# A nanobody against an oomycete HhH-GPD domain protein

The target is an HhH-GPD domain-containing protein from Oomycota, and the sequence used here may be a single domain of it. The binder is a nanobody (VHH) of 114 residues.

Target sequence: MATTLWGAADEAAWASAWASYDSVLASVQKSELAELDGWYLASFPPILRAREPEPFVQKQELQRLMEWKLKKGKWRPQLMKFVAGLGESDVEQASRDAFKRLKAGDLRAATEALCTLKGVGPATASAVLAAHDQSAPFMADEALEAIAGVIGPRKYTLPHFLSFAEQLRAKAEWLNEQRAANDDEKAGATEVWTAQRVQLCLYAAAHAGAAAAPVNKKTKAPSPAAKRQREKTTTPPSAKKKEKKVKDENAEEQDRPLRRSQRKRQSPTP

Starting design: QVQLVESGGGLVQAGGSLRLSCAASGSKISRIDNGWYRQAPGKQRELVAAILIGGRIAYADSVKGRFTLSRDNAKNTVYLQMNSLKPEDTAVYYCNVFDGGNYWGQGTQVTVSS

Backbone model:
């Protein structure tokens, strides 16, 4: 369970979760996800690094990343349509700007640069950033849920992403201190933890039950209806339409690019 | 200051083998992403094989099953074993590490004759 992993007192639980990642991923989805995940985690980062004079993302790579993200998480075909409609030069320029800001240590500005693309909100932007720099974690639902007790209920806003990244970076730093303090009898005692690896461990922990269960029990377990608390309309629709902004996961922010960084004291231009 | 020195290139006939080495200094390869890229004349530099943090290895499709990437952390050295070489493998091979930025070696020429 990912919440239990988050609170674990030693690195061994985290190392075990990391070791299980590939088998857990295989048990969750079919071979297409495994191929896309392998591309995203292992092939895409070195491809970005080979680009001269600076890294950038091609439109077709952003489309493949979106396919990966939606297959790994919740399928939202509208986001695929928005990405398909982006201009190639816009994708390349936004990603160049983002990677430049990320190299300068400015995660907010890096995320904002990518969010200028229609259909790209902080979650998708974080996936692009994490492909280039593993100190910037992908804002995955499993990791958001694992730390909801620390940073609040899941939201897909820029401020929530920054809080999320801060927590995962701090955990990675703690894990690196734990490994540095331990004997390196295990080959790889000097292996570096990153915020992205923390995120992947939380994914593995959240799906560990799927890896343990046989993919199919023909003679069925009873279908549990307990997952629903008929929440939707059990509470009266309080005020009809005054619910002006139940800012929660119902906000599809892909068409609401983040405010231009007016919050930095950079001089504004029209 | 990160420095990378490649060695092991040369001329070999198709079907032959070469082993490239990249000795790194100024950075510990066990803590960073590293690997090999190549560039043929008139073409862009392309990934050949990389080791990422966490030990995951990526290979280009064109070299899978023929090339093997490994590293020796004690010698701070990355190796590329290239077997069953083909003329299309002819290129300058570059060692790379990513440690806050890209660092590249000077390149070593591999030429595969038919």

Residues are numbered sequentially along each chain, not by an antibody scheme. Every structure and binding outcome here is computed, and none has been tested by experiment.

The starting design lies against a helical stretch of the target running from Leu41 to Ala50. The binder's CDR2 covers one end: Leu52, Arg56 and Ala58 meet the target's Ala42, and Arg56 also touches Leu41 and forms a salt bridge with Asp22. In the middle, the binder's Tyr37, Leu47 and Ala50 gather around the target's Pro46, with Tyr37 hydrogen bonding to its backbone.

At the other end, the target's Arg49 forms a salt bridge with Asp33 of CDR1, lies against Phe98 of CDR3, and makes a backbone hydrogen bond with Asn102, also of CDR3. The binder's Tyr37 and Trp104 rest on the target's Ala50. Farther out, the binder's Arg45 pairs with the target's Glu52, and its Arg31 touches Val192.

Each variant carries one mutation and is compared with the template, meaning the best design so far.

## CDR3 and CDR2 along the helical face

The first variant has tyrosine in place of Phe98, in CDR3, and its predicted hold on the target is firmer than the starting design's. Phenylalanine lies against the target's Arg49 and His132, while tyrosine keeps only Arg49. Elsewhere, the binder's Ala58 comes into contact with the target's Ser43. An aromatic ring is a good partner for arginine's flat, charged end, and the added hydroxyl may suit this polar setting, though no new hydrogen bond appears. Tyr98 is carried into the template.

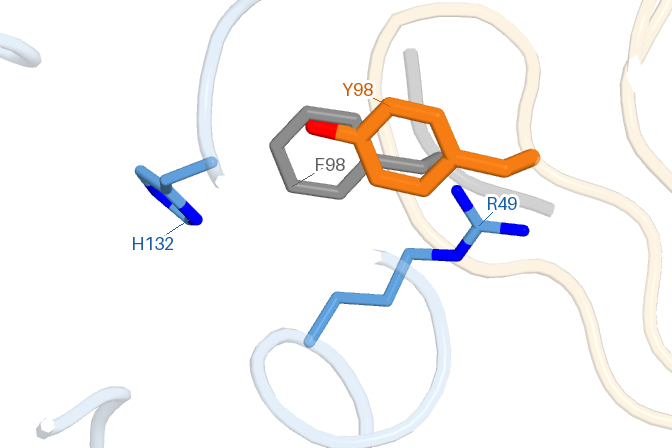
Tyrosine in place of Phe98 beside the target's Arg49 and His132, with the old side chain gray, the new one orange and target residues blue. Here and below, any dashes link polar atoms that lie close in one sampled model; the description keeps to bonds found in a majority of the models.

With threonine in place of Ile57, in CDR2, the predicted binding verdict is steady. Either side chain only grazes the target's Ala42, so trading a hydrophobic branch for a hydroxyl probably changes little that the target can feel. The template keeps isoleucine.

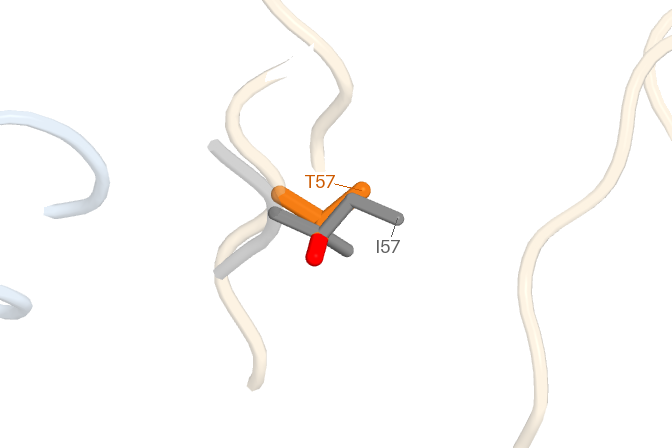
Threonine in place of Ile57, with no target residue near enough to be drawn.

Next comes proline in place of Arg56, also in CDR2, and this variant is expected to bind about as tightly as the template. Arginine's salt bridge with the target's Asp22 and its contact with Leu41 disappear, leaving proline just brushing Ala42. The binder's Asp33 also stops packing against Arg49, but its Leu47 gains the target's Ser43 and its Leu52 gains Pro45. These gains may offset the losses, or the salt bridge may be worth little, as is common where water competes for the charges. Arg56 stays.

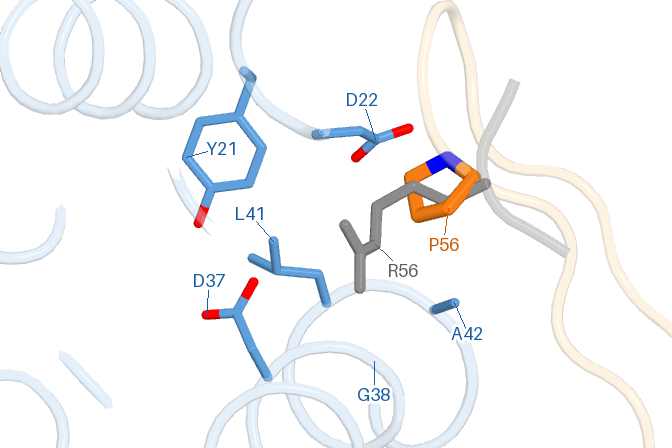
Proline in place of Arg56, with target residues including Asp22, Leu41 and Ala42.

Back in CDR3, lysine in place of Asn102 loosens the predicted hold. Asparagine hydrogen bonds to the backbone of the target's Arg49. Lysine keeps that bond, packs against Arg49, reaches the backbone of Arg51 and forms a salt bridge with Glu52. The contacts therefore do not explain the loss, although restraining a long, flexible side chain may carry a cost. More contacts need not mean a better design, and Asn102 remains.

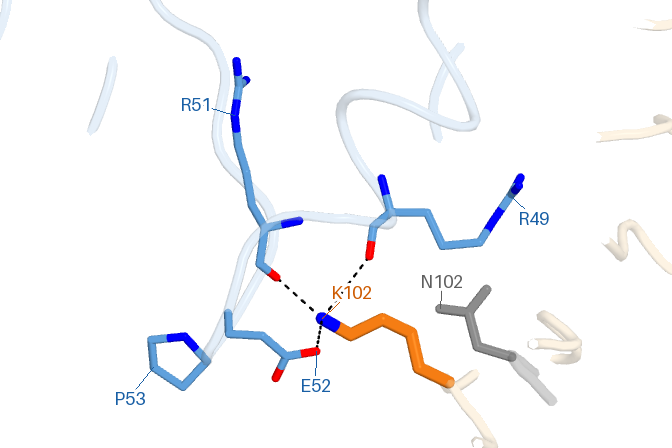
Lysine in place of Asn102, with the target's Arg49, Arg51, Glu52 and Pro53.

For glutamine in place of Leu52, in CDR2, the computed verdict is no real change in binding. Leucine makes hydrophobic contact with the target's Ala42 and Pro46. Glutamine instead lies against Pro45 and hydrogen bonds to the backbone of Leu41. This looks like an even exchange between side chains of similar size, and the template keeps leucine.

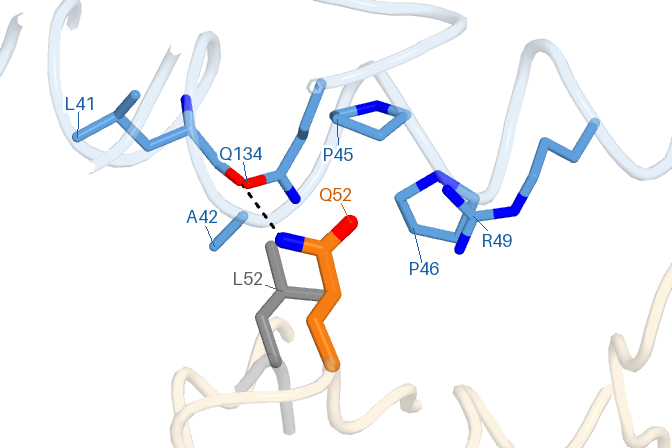
Glutamine in place of Leu52, with target residues including Leu41, Ala42, Pro45 and Pro46.

Threonine in place of Gly101, in CDR3, gives a variant predicted to bind more tightly than the template. Neither residue makes a lasting contact with the target, so the interface offers no direct explanation. Glycine allows a backbone unusual freedom, and threonine might steady the loop that carries Tyr98 and Asn102. Thr101 joins Tyr98 in the template.

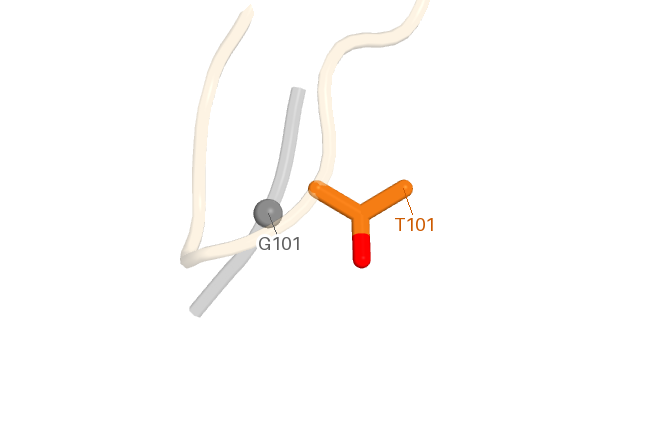
Threonine in place of Gly101, with no target residue within drawing range.

With asparagine in place of Ala58, in CDR2, the predicted hold is far looser. Alanine's methyl group sits against the target's Ala42 and Ser43, whereas the variant cannot be placed on the target with confidence, so it has no reliable contacts to read. A plausible inference is that the helix passes too close to leave room for an amide side chain. The mutation is dropped.

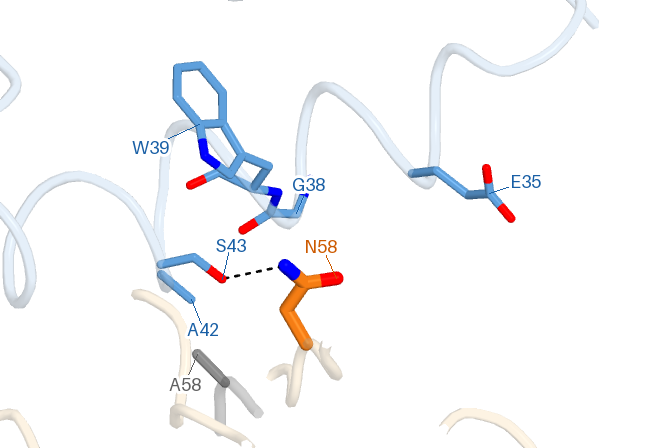
Asparagine in place of Ala58, with target residues including Gly38, Trp39, Ala42 and Ser43.

## Side chains facing Arg49

The verdict on asparagine in place of Tyr98, in CDR3, is much worse predicted binding. Asparagine still touches the target's Arg49, but the binder's Trp104 leaves the target's Ala50. New contacts form, with the binder's Tyr37 hydrogen bonding to Arg49, Arg56 pairing with Asp37 and Arg31 touching Val192, yet they do not compensate. Since both phenylalanine and tyrosine fare better here, the broad aromatic face is probably what matters. Tyr98 is retained.

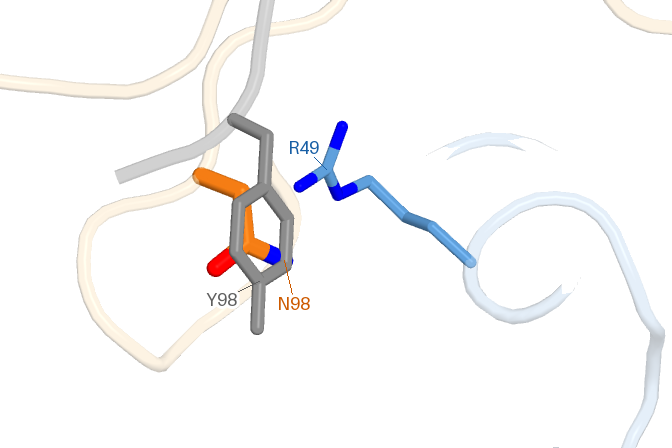
Asparagine in place of Tyr98, next to the target's Arg49.

Leucine in place of Asp33, in CDR1, yields a variant expected to bind far more loosely than the template. Aspartate packs against the target's Arg49 and forms a salt bridge with it, while the leucine variant has no dependable modelled position. The mutation both removes a charge and puts a bulkier hydrophobic group beside the arginine, and this variant alone cannot separate the two effects. Asp33 stays.

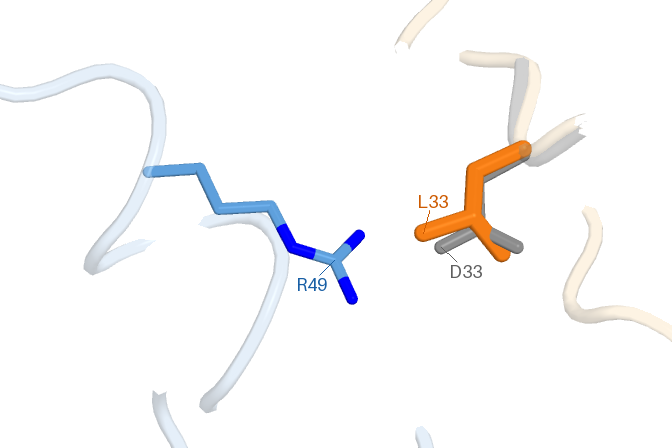
Leucine in place of Asp33 near the target's Arg49, with the variant laid onto the earlier design's pose.

## CDR2 over Ala42 and Ser43

Tyrosine in place of Leu52 greatly loosens the predicted hold. Where leucine meets the target's Ala42 and Pro46, the ring spreads across Leu41, Ala42, Pro45 and Gln134. The whole binder shifts, and its Arg56 loses contact with Leu41. Given that glutamine is tolerated here, the likely trouble is the ring's size and rigidity, which the binder seems to accommodate only by moving. The template keeps Leu52.

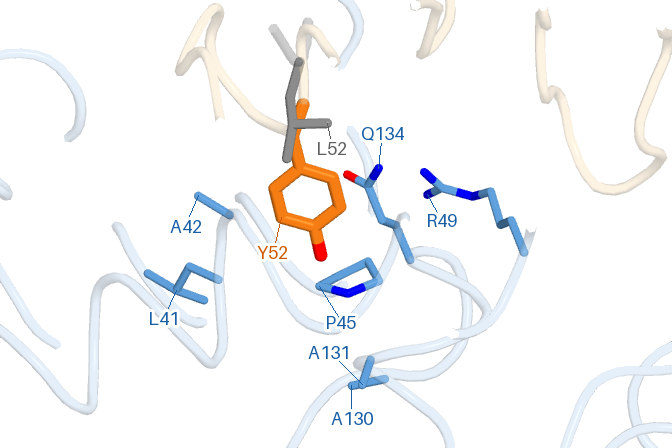
Tyrosine in place of Leu52, with target residues including Leu41, Ala42, Pro45 and Gln134.

With glycine in place of Ala58, the modelled binding verdict improves. Alanine packs against the target's Ala42 and Ser43, and glycine hardly touches them. The gains come nearby: the backbone of the binder's Tyr59 now hydrogen bonds to Ser43, and its framework residue Asp61 forms a salt bridge with the target's Arg64. Removing the methyl group probably lets this strand settle closer to the helix, which also fits the poor result with asparagine. Gly58 enters the template alongside Tyr98 and Thr101.

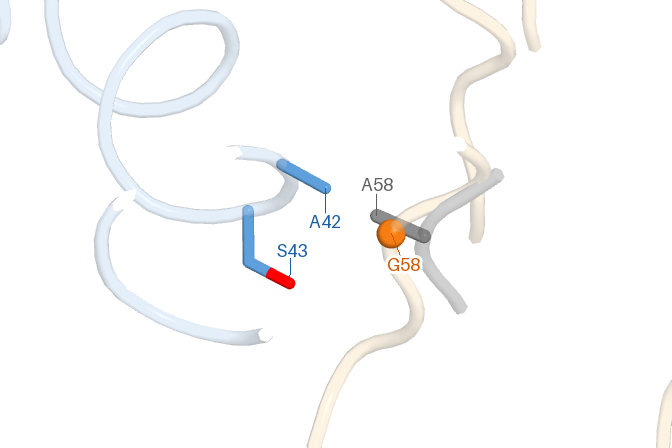
Glycine in place of Ala58, opposite the target's Ala42 and Ser43.

## Around Arg49 and Ser43

Now consider aspartate in place of Asn102, in CDR3, which is predicted to bind more loosely than the template. The hydrogen bond to the backbone of the target's Arg49 gives way to a salt bridge with its side chain, and the binder moves. Its Asp33 loses both its packing and its salt bridge with Arg49, and Tyr37 exchanges its bond to the Pro46 backbone for one to Arg49. The binder's Gln44 also reaches the backbone of Glu52, and Ile53 touches Glu191. The new acid seems to compete for an arginine that already has a partner, at the expense of the existing fit. It is not kept.

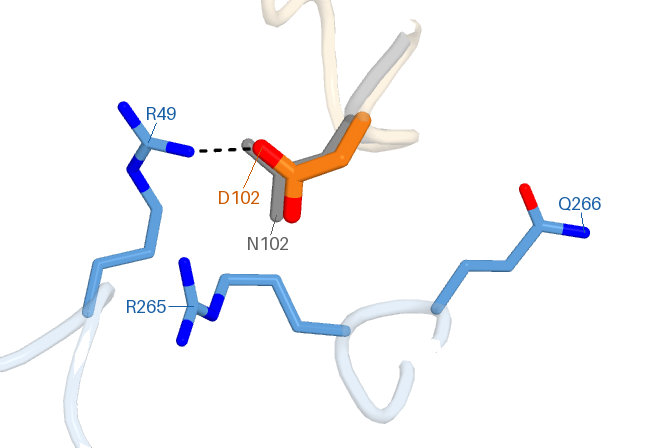
Aspartate in place of Asn102, with the old binder laid onto the new pose and the target's Arg49, Arg265 and Gln266 drawn.

Glutamine in place of Asn102 leaves the binder with a looser predicted hold. It preserves the hydrogen bond to the backbone of the target's Arg49, but the binder's Trp104 loses its contact with the target's Ala50. The extra methylene may force a small adjustment next door. Taken with lysine and aspartate, this suggests that the position needs both asparagine's short reach and its neutral amide. Asn102 remains.

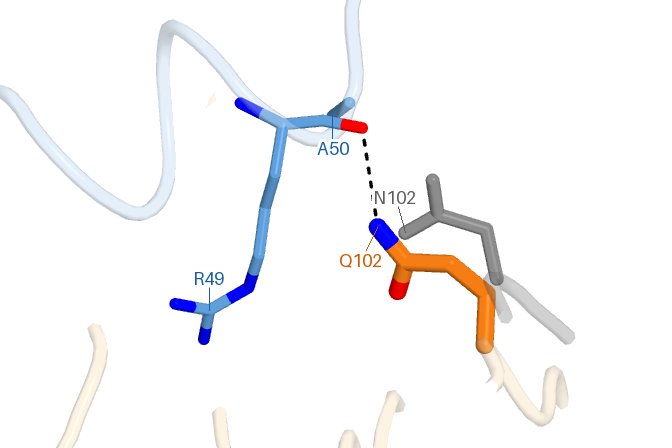
Glutamine in place of Asn102, with the target's Arg49 and Ala50.

For proline in place of Asp33, in CDR1, predicted binding holds steady. The salt bridge is gone and proline only skims the target's Arg49, while the binder's Trp104 gains a hydrogen bond to Glu52. The charge is evidently dispensable in this variant, so its loss alone is unlikely to explain the leucine result. Leucine's bulk is a plausible cause, although proline may also benefit from that new bond, and it is tested on a later template. Asp33 is kept.

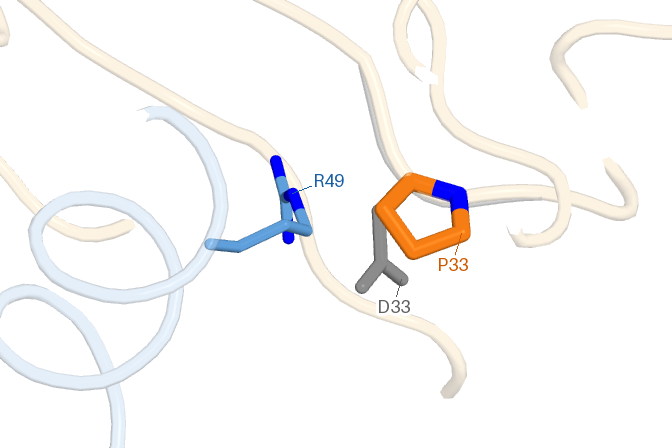
Proline in place of Asp33, beside the target's Arg49.

Glutamine in place of Gly58, in CDR2, makes a variant expected to bind far more loosely than the template. Glycine sits just at the edge of contact with the target's Ala42 and Ser43, and with glutamine no trustworthy arrangement of the complex emerges. Glycine outperforms alanine here and both amides fare badly, a pattern that points to a lack of space. Gly58 stays.

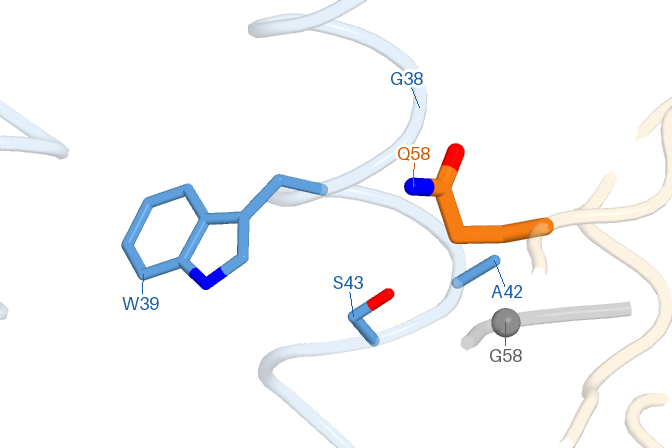
Glutamine in place of Gly58, with the target's Gly38, Trp39, Ala42 and Ser43.

## The assembled interface

The best design overall combines glycine in place of Ala58, tyrosine in place of Phe98 and threonine in place of Gly101. It is predicted to bind far better than the starting design, and its interface is modelled with confidence.

Final design: QVQLVESGGGLVQAGGSLRLSCAASGSKISRIDNGWYRQAPGKQRELVAAILIGGRIGYADSVKGRFTLSRDNAKNTVYLQMNSLKPEDTAVYYCNVYDGTNYWGQGTQVTVSS

The binder still lies along the same helical stretch. Its Leu47 now meets the target's Ser43, Pro46 and Ile47, and the bonds from Tyr59 to Ser43 and from Asp61 to Arg64 persist. Asp61 also lies close to the target's Glu35, a like charge that may offset some of the benefit.

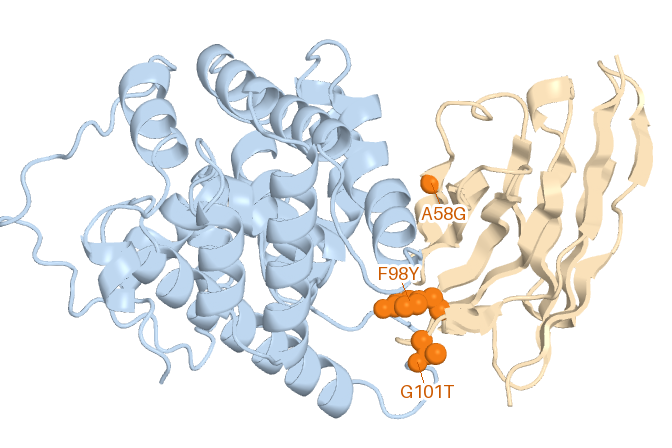
The whole final complex, with the target pale blue, the binder pale orange and the side chains that differ from the start as orange spheres.

## What this target wants

The predictions favor a close fit along the target's helical surface from Leu41 to Ala50. Around Arg49, they favor an aromatic ring at binder position 98, with tyrosine the best tried, and a short, neutral asparagine at 102 to bond to the backbone. Position 33 accepts aspartate or compact proline. Threonine is preferred to glycine at 101, possibly for its effect on the loop.

Over Ala42 and Ser43, the predictions favor glycine at binder position 58 and a medium-sized side chain, leucine or glutamine, at 52. Positions 56 and 57 each tolerate the one change tried. The binder's Tyr37, Leu47, Ala50 and Trp104 supply packing around the target's Pro46 and Ala50, though none is tested by mutation.

The changes to avoid are amide side chains at 58, a large ring at 52, leucine at 33, loss of the ring at 98, and extra length or charge at 102. On this target, the predictions reward leaving room for the helix more reliably than adding a salt bridge.